Q: What surface does this 70-residue minibinder cover on its target, a PKD domain-containing protein from Arthrobacter?

Target: MQPSPHTLRGAETNFYVEATEQAFTVDMLGQSVSIVARPVQYTWNYGDGTSLGPQTAAGAPLPQERWGEKTATSHVYTETGDFSVVLTTHFQGTYSVNGGPPLPIPGQGQFGSPPQTVSVWRSITRNYADDCLRNPQGQGCPGVVAPAP

Starting binder: MSAKKNNEKDPDMSDEEMQKIGALQLLLIATDVIGADDSEEEKREREKFKERIRRENRELKERYRRKRAQ

Co-folded model of the target and the binder:
């Protein structure tokens, strides 16, 4: 996700995954079984009661100068706080036996990622310069998440 | 801030490795289709294979969960 692990309330936070095809062969009861598996759909649970999907876009990372742009898989948080984000990836595939023709595997595989925390902050331009010397953990102090561009 | 050294001894997991978890589920489904006409002995052997794959899948999920806990 971009930015990570901190973002601003009201900003577009870009979520993405690199989609890859998996191909492998196993020996099962004396048969050579080849599997080709492909991610085909994605479901994002953004942890704030909203979700996206199932849908086909995996997303992609943006160069930093484009952070804050809306993407197919970006999300805007409307409240500050910590949210647990989960991606579920859905897979389809084929199998072949002993070098035979590939046949479709009925159904889908799926994997829900472990939750990742995103911390959502509000943008503050000032009101805290004196307080950073007394409370360096205050919002807007050095080391606190900066606004997205 | 510099990158932190974490305590994890497991290899870094890429999105490709995490996606193998879904692919192993597809293997389990394919195993049932291939074995539709199994004898009772073949059913027992196929179930042993499936349990090994389920164990491998649980181990991948646990490694990924531990990496997240860092």
């Amino acid at each position: 996700m971009q930015p990570s692990p901190h973002t601003l309330r009201g900003a577009e936070t870009n979520f993405y995954v690199e989609a890859t095809e998996q191909a492998f062969t196993v020996d099962m009861l004396g048969q050579s079984v080849s599997i080709v598996a492909r991610p085909v759909q994605y479901t994002w649970n953004y942890g704030d009661g909203t979700s996206l999907g199932p849908q086909t876009a995996a997303g992609a990372p943006l160069p930093q100068e484009r952070w804050g742009e809306k993407t197919a898989t970006s999300h805007v948080y409307t409240e500050t706080g910590d949210f647990s984000v989960v991606l579920t990836t859905h897979f389809q595939g084929t199998y072949s036996v002993n070098g035979g023709p590939p046949l479709p595997i009925p159904g889908q595989g799926q994997f829900g990622s472990p939750p990742q925390t995103v911390s959502v902050w509000r943008s503050i331009t000032r009101n805290y310069a004196d307080d950073c010397l007394r409370n360096p953990q205050g919002q807007g102090c050095p080391g606190v998440v900066a606004p997205a561009p | 801030m510099s990158a932190k050294k974490n305590n994890e001894k497991d290899p870094d997991m890429s999105d490709e490795e995490m996606q193998k978890i879904g692919a192993l589920q597809l293997l389990l489904i394919a195993t049932d289709v291939i074995g539709a006409d199994d004898s009772e002995e073949e059913k027992r052997e196929r179930e042993k294979f499936k349990e090994r794959i389920r164990r491998e899948n649980r181990e991948l999920k646990e490694r990924y969960r531990r990496k997240r806990a860092q």

A: Its two helices lie across a largely hydrophobic face of strands and adjoining loops. The structures and effects on binding are computed estimates, presumably reasonable but never measured. Each variant is built on and compared with the reference, the best design so far.

Q: Binder Gln25 touches target Gly109 and hydrogen-bonds to Gln110's backbone, while binder Ala30 meets target Tyr95 and Ile105. Would Q25Y with A30W be a step backward?

A: Yes, predicted binding worsens greatly. No reliable bound arrangement emerges. The rings may crowd the first helix off the target, though neither can be blamed alone.

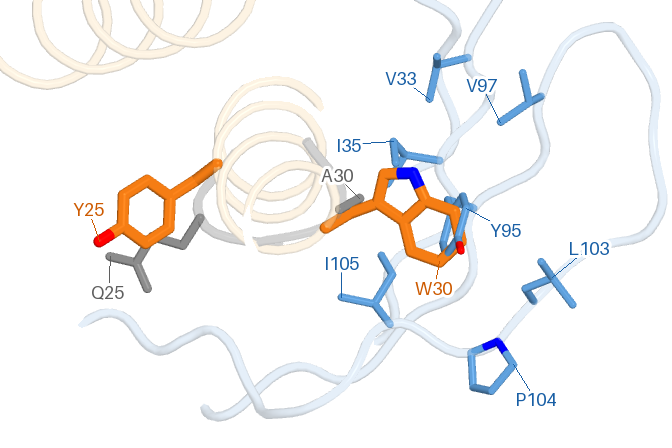
Q25Y and A30W are overlaid near target Tyr95 and Ile105, with old side chains gray, new ones orange and target residues blue. Throughout, dashed lines are the polar contacts of just the one model drawn; some don't hold up in repeat predictions, and the text doesn't count them.

Q: Binder Met13, in a loop, makes no lasting contact. Could M13F cost some grip?

A: No, the predicted grip tightens, and this variant becomes the reference. Phe13 nestles among target Phe15, Val17, Trp44, Val85, Leu87 and Gln116. Its rigid ring probably fills a mostly hydrophobic pocket that flexible methionine leaves empty.

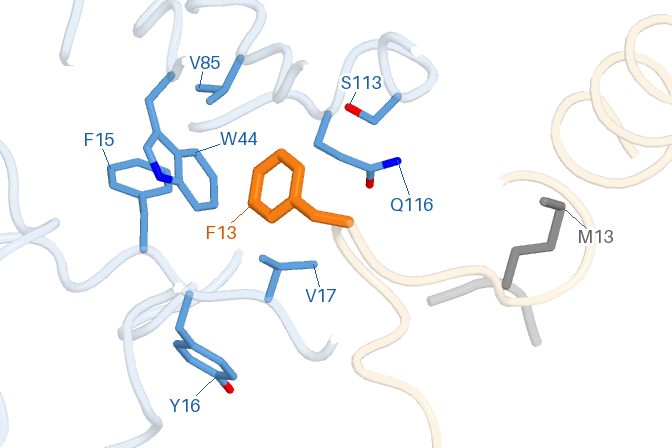
M13F is overlaid near target Phe15, Trp44 and Val85.

Q: Binder Asp12, next door, hydrogen-bonds to the backbone of target Met1. Does D12Y improve complementarity?

A: No, modelled binding is about unchanged, so the reference stays. Tyr12 trades that bond for contact with target Gln116, apparently an even exchange.

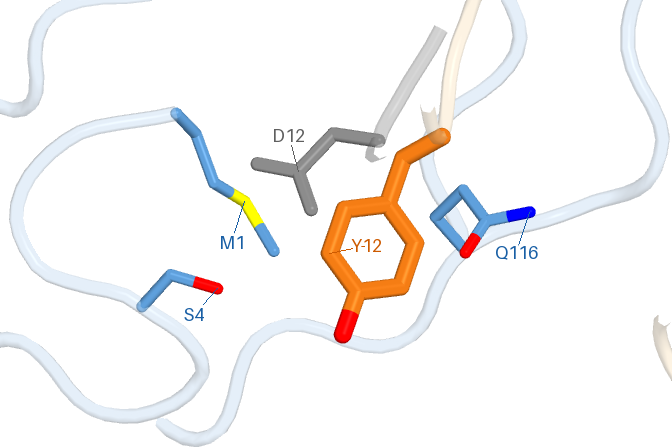
D12Y appears with target Met1 and Gln116.

Q: Binder Phe13 occupies that pocket, and Met18, on the first helix, touches target Phe111. Tell me whether F13L with M18E gains or loses affinity.

A: It loses predicted affinity. Leu13 reaches only target Leu87 and Ser113, while Glu18 keeps target Phe111 and hydrogen-bonds to Thr89. An underfilled pocket, a charge on a greasy surface, or both could be responsible.

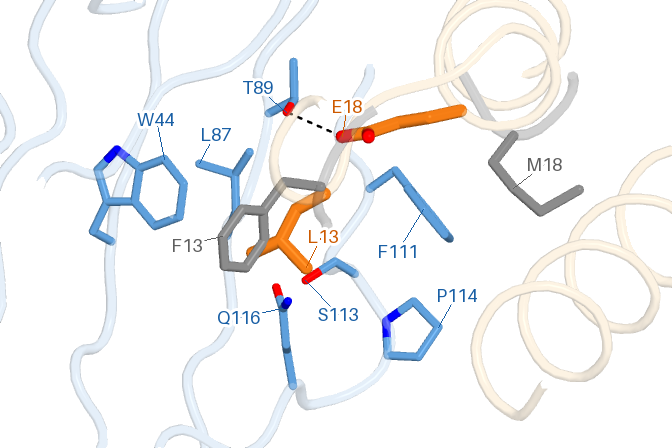
F13L and M18E appear with target Leu87, Thr89 and Phe111.

Q: Does F13W, enlarging the ring in the pocket, strengthen the binder's hold?

A: No, computed binding stays roughly level, and Phe13 remains. Tryptophan keeps the same partners, adds target Met1 and hydrogen-bonds to target Ser113. Either ring seems to fill the pocket adequately.

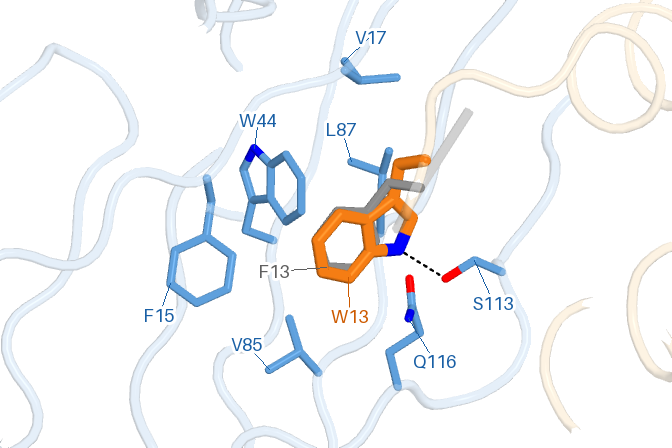
F13W appears with target Trp44, Leu87 and Ser113.

Q: Binder Phe49, on the second helix, rests against target Val26 and Met28. Does F49V, with F13M at the pocket, tend to improve or spoil binding?

A: It is predicted to spoil it. Met13 has no stable partner, and Val49 reaches only target Met28. Losing the pocket ring probably matters, so valine's own cost is unclear.

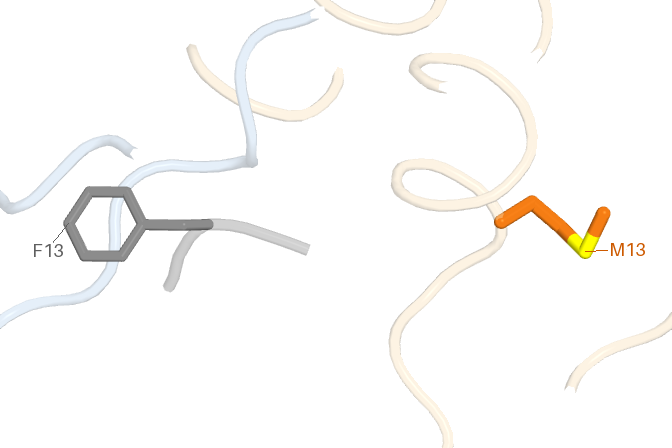
F13M is overlaid with no target residue close enough to draw.

Q: Would M18L alone, at the binder's contact with target Phe111, be a step backward?

A: Yes, predicted binding worsens. Leu18 still meets Phe111, but binder Gln19 loses its hydrogen bond to target Thr20's backbone. In this setting, the branched side chain may nudge the helix.

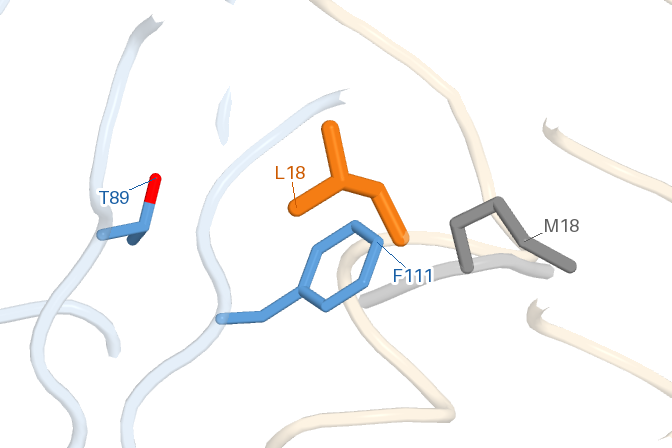
M18L appears with target Thr89 and Phe111.

Q: Binder Ile34, late in the first helix, sits among target Met28, Val33, Tyr95 and Val97. Could I34Q cost some grip?

A: Yes, the modelled grip loosens sharply. The binder cannot be placed with confidence, probably because a polar amide suits this hydrophobic cluster poorly.

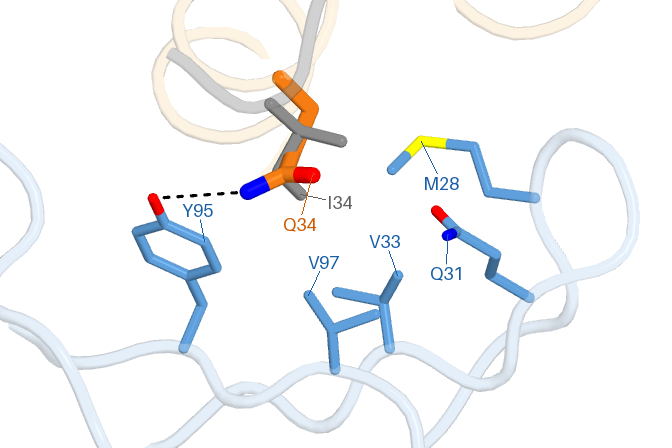
I34Q appears with target Met28, Val33, Tyr95 and Val97.

Q: Binder Arg46, on the second helix, leans on target Leu29. Does R46W improve complementarity?

A: No, predicted binding is far worse. Trp46 touches target Met28 as well as Leu29, but binder Ile34 loses Met28 and binder Phe13 loses target Phe15. The bulky ring may shift how the binder sits.

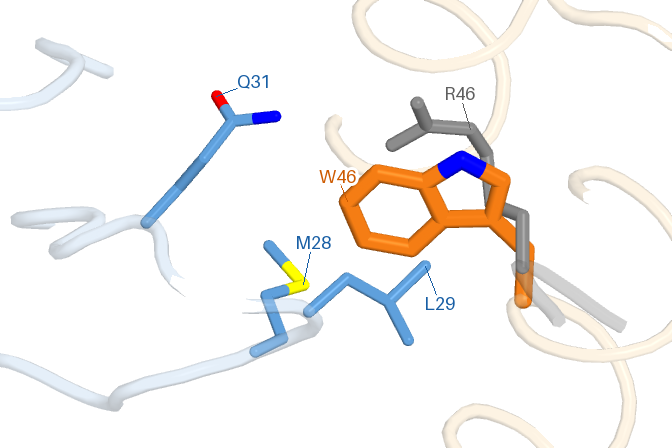
R46W appears with target Met28, Leu29 and Gln31.

Q: Binder Thr31, on the first helix, touches target Met28. Tell me whether T31V gains or loses affinity.

A: Neither; expected affinity is about the same, and Thr31 stays. Similarly shaped valine keeps the contact, suggesting the hydroxyl matters little.

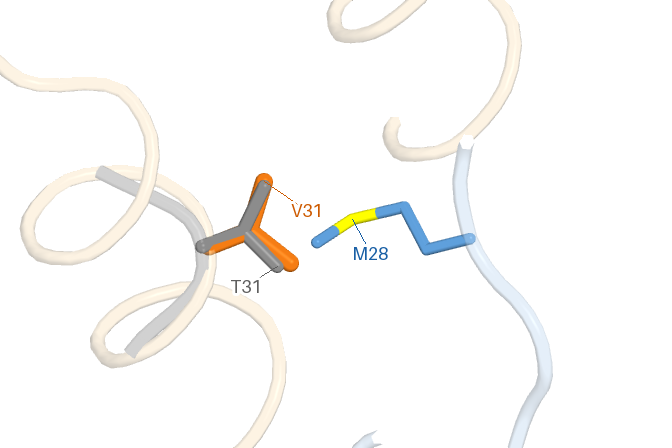
T31V appears with target Met28.

Q: Binder Ser2, in a loop, has no regular partner, while Ala30 faces target Tyr95 and Ile105. Does S2W with A30M strengthen the hold?

A: No, predicted binding gets much weaker, with no dependable placement. Both variants enlarging Ala30 fare badly, hinting at tight space, though neither isolates that substitution.

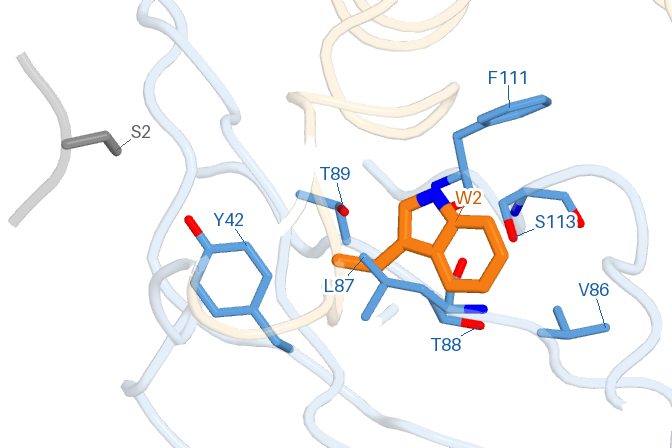
S2W is overlaid near target Tyr42, Leu87 and Thr89.

Q: Binder Leu26, midway along the first helix, contacts target Ala37, Phe91, Ile105 and their neighbors. Does L26H, with I34F in the cluster around target Val33, improve or spoil binding?

A: It is expected to spoil it badly. No convincing complex forms. Histidine may be too polar, phenylalanine too bulky, or both.

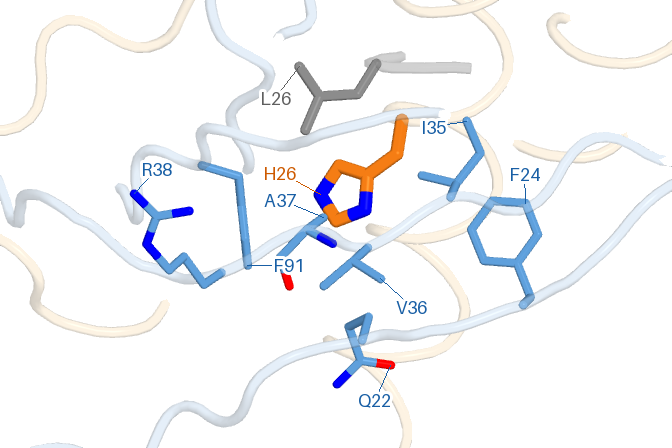
L26H is overlaid near target Phe24, Ala37 and Phe91.

Q: Binder Ser14 and Gln19 hydrogen-bond to the backbones of target Glu18 and Thr20, respectively; Gln19 also touches target Ala19, Gln22 and Phe91. Would S14G with Q19S be a step backward?

A: No, it is a predicted step forward and the new reference. Ser19 keeps the Thr20 bond, Gly14 only grazes the target, and binder Phe13 and Asp15 form backbone-to-backbone hydrogen bonds with target Glu18. Smaller residues may let the loop settle closer, though their separate shares are unknown.

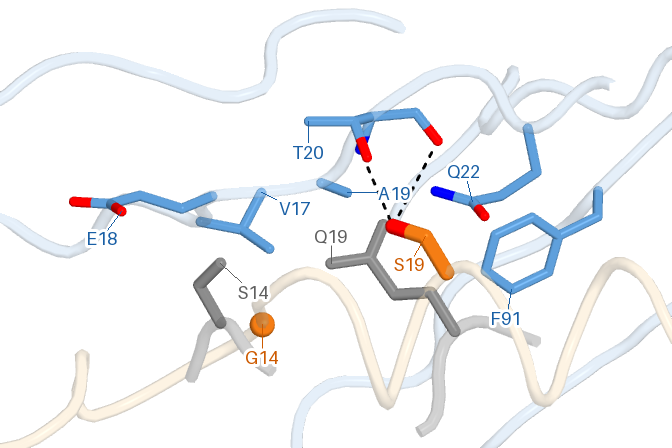
S14G and Q19S appear with target Glu18, Thr20 and Gln22.

Q: Binder loop residues Met1 and Lys9 make no persistent contacts. Could M1V with K9G cost some grip?

A: No, the computed grip stays much as before, so the reference stands. Neither new residue engages the target, which probably explains it.

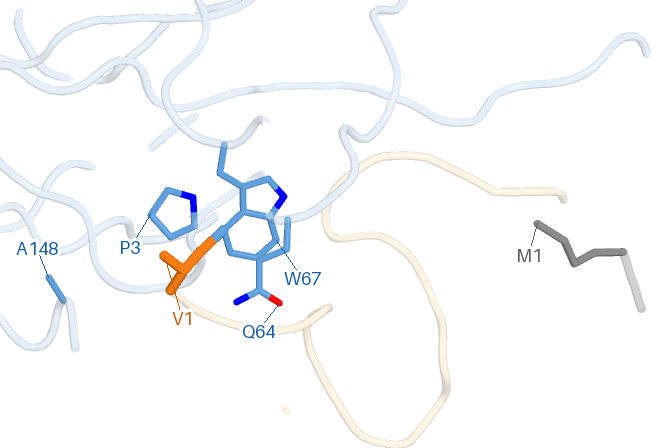
M1V is overlaid near target Pro3, Gln64 and Trp67.

Q: Binder Lys9 is unengaged, Pro11 now touches target Glu18, and Met18 meets target Ala19, Thr89 and Phe111. Do K9G, P11Q and M18L together improve complementarity?

A: Yes, predicted binding improves, making this the reference. Gly9 and Gln11 have no steady partners, while Leu18 swaps target Thr89 for Phe91. Binder Asp15 gains contacts with target Val17 and Glu18 as binder Phe13 loses them. Since M18L alone was unfavorable earlier, its effect may depend on the remodelled loop, or the other substitutions may outweigh it.

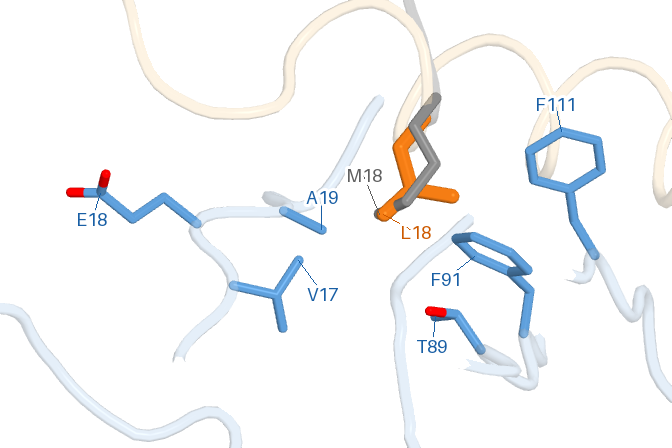
M18L appears with target Ala19, Phe91 and Phe111.

Q: Binder Leu27 lies against target Phe24, Val26 and Ile35, and binder Ile34 against the cluster around target Val33. Does L27P with I34T gain or lose affinity?

A: It loses a great deal of predicted affinity, and the binder's position becomes uncertain. Proline may disrupt the first helix, while threonine offers less hydrophobic surface.

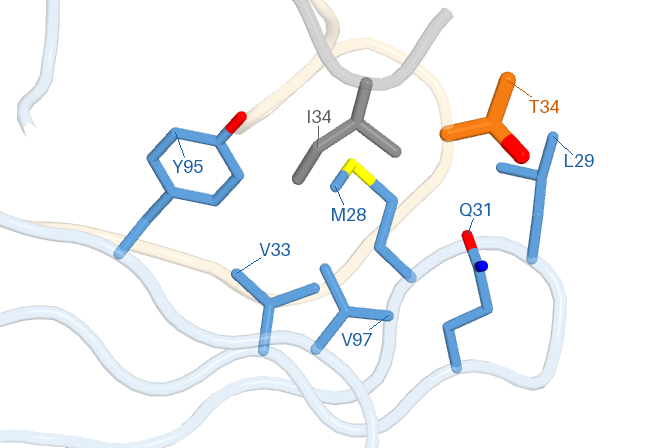
I34T is overlaid near target Met28, Val33 and Tyr95.

Q: Which design is best overall?

A: The one carrying K9G, P11Q, M13F, S14G, M18L and Q19S, predicted to bind far better than the start, with a confidently modelled interface.

Its sequence: MSAKKNNEGDQDFGDEELSKIGALQLLLIATDVIGADDSEEEKREREKFKERIRRENRELKERYRRKRAQ

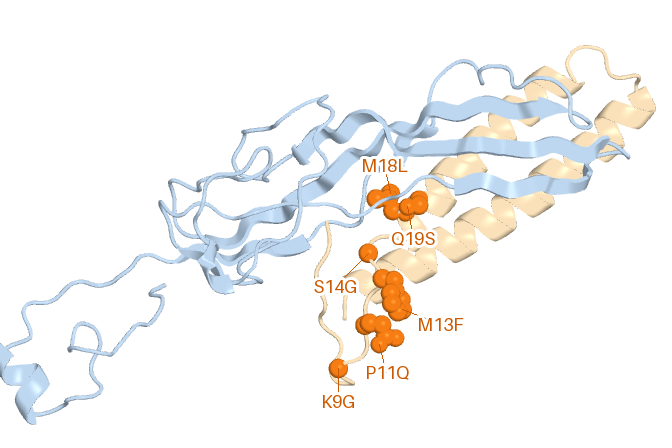
The whole final complex shows the target pale blue, the binder pale orange and the changed side chains as orange spheres.

Q: What does this target want from a binder?

A: The predictions favor an aromatic ring at binder position 13, either phenylalanine or tryptophan, in the pocket by target Trp44. They also favor small residues at binder positions 14 and 19 together, with the loop bonding to target Glu18's backbone. Binder position 18 suits methionine or leucine, apparently depending on its surroundings.

The modelled core rests on binder Leu26, Leu27 and Ile34, all aliphatic, with small Ala30 among them and Arg46 and Phe49 alongside. Position 31 accepts threonine or valine. Single substitutions argue against glutamine at 34 and tryptophan at 46. Combined ones warn, less certainly, against bulk at 30, charge at 18, polarity at 26 and proline within the first helix.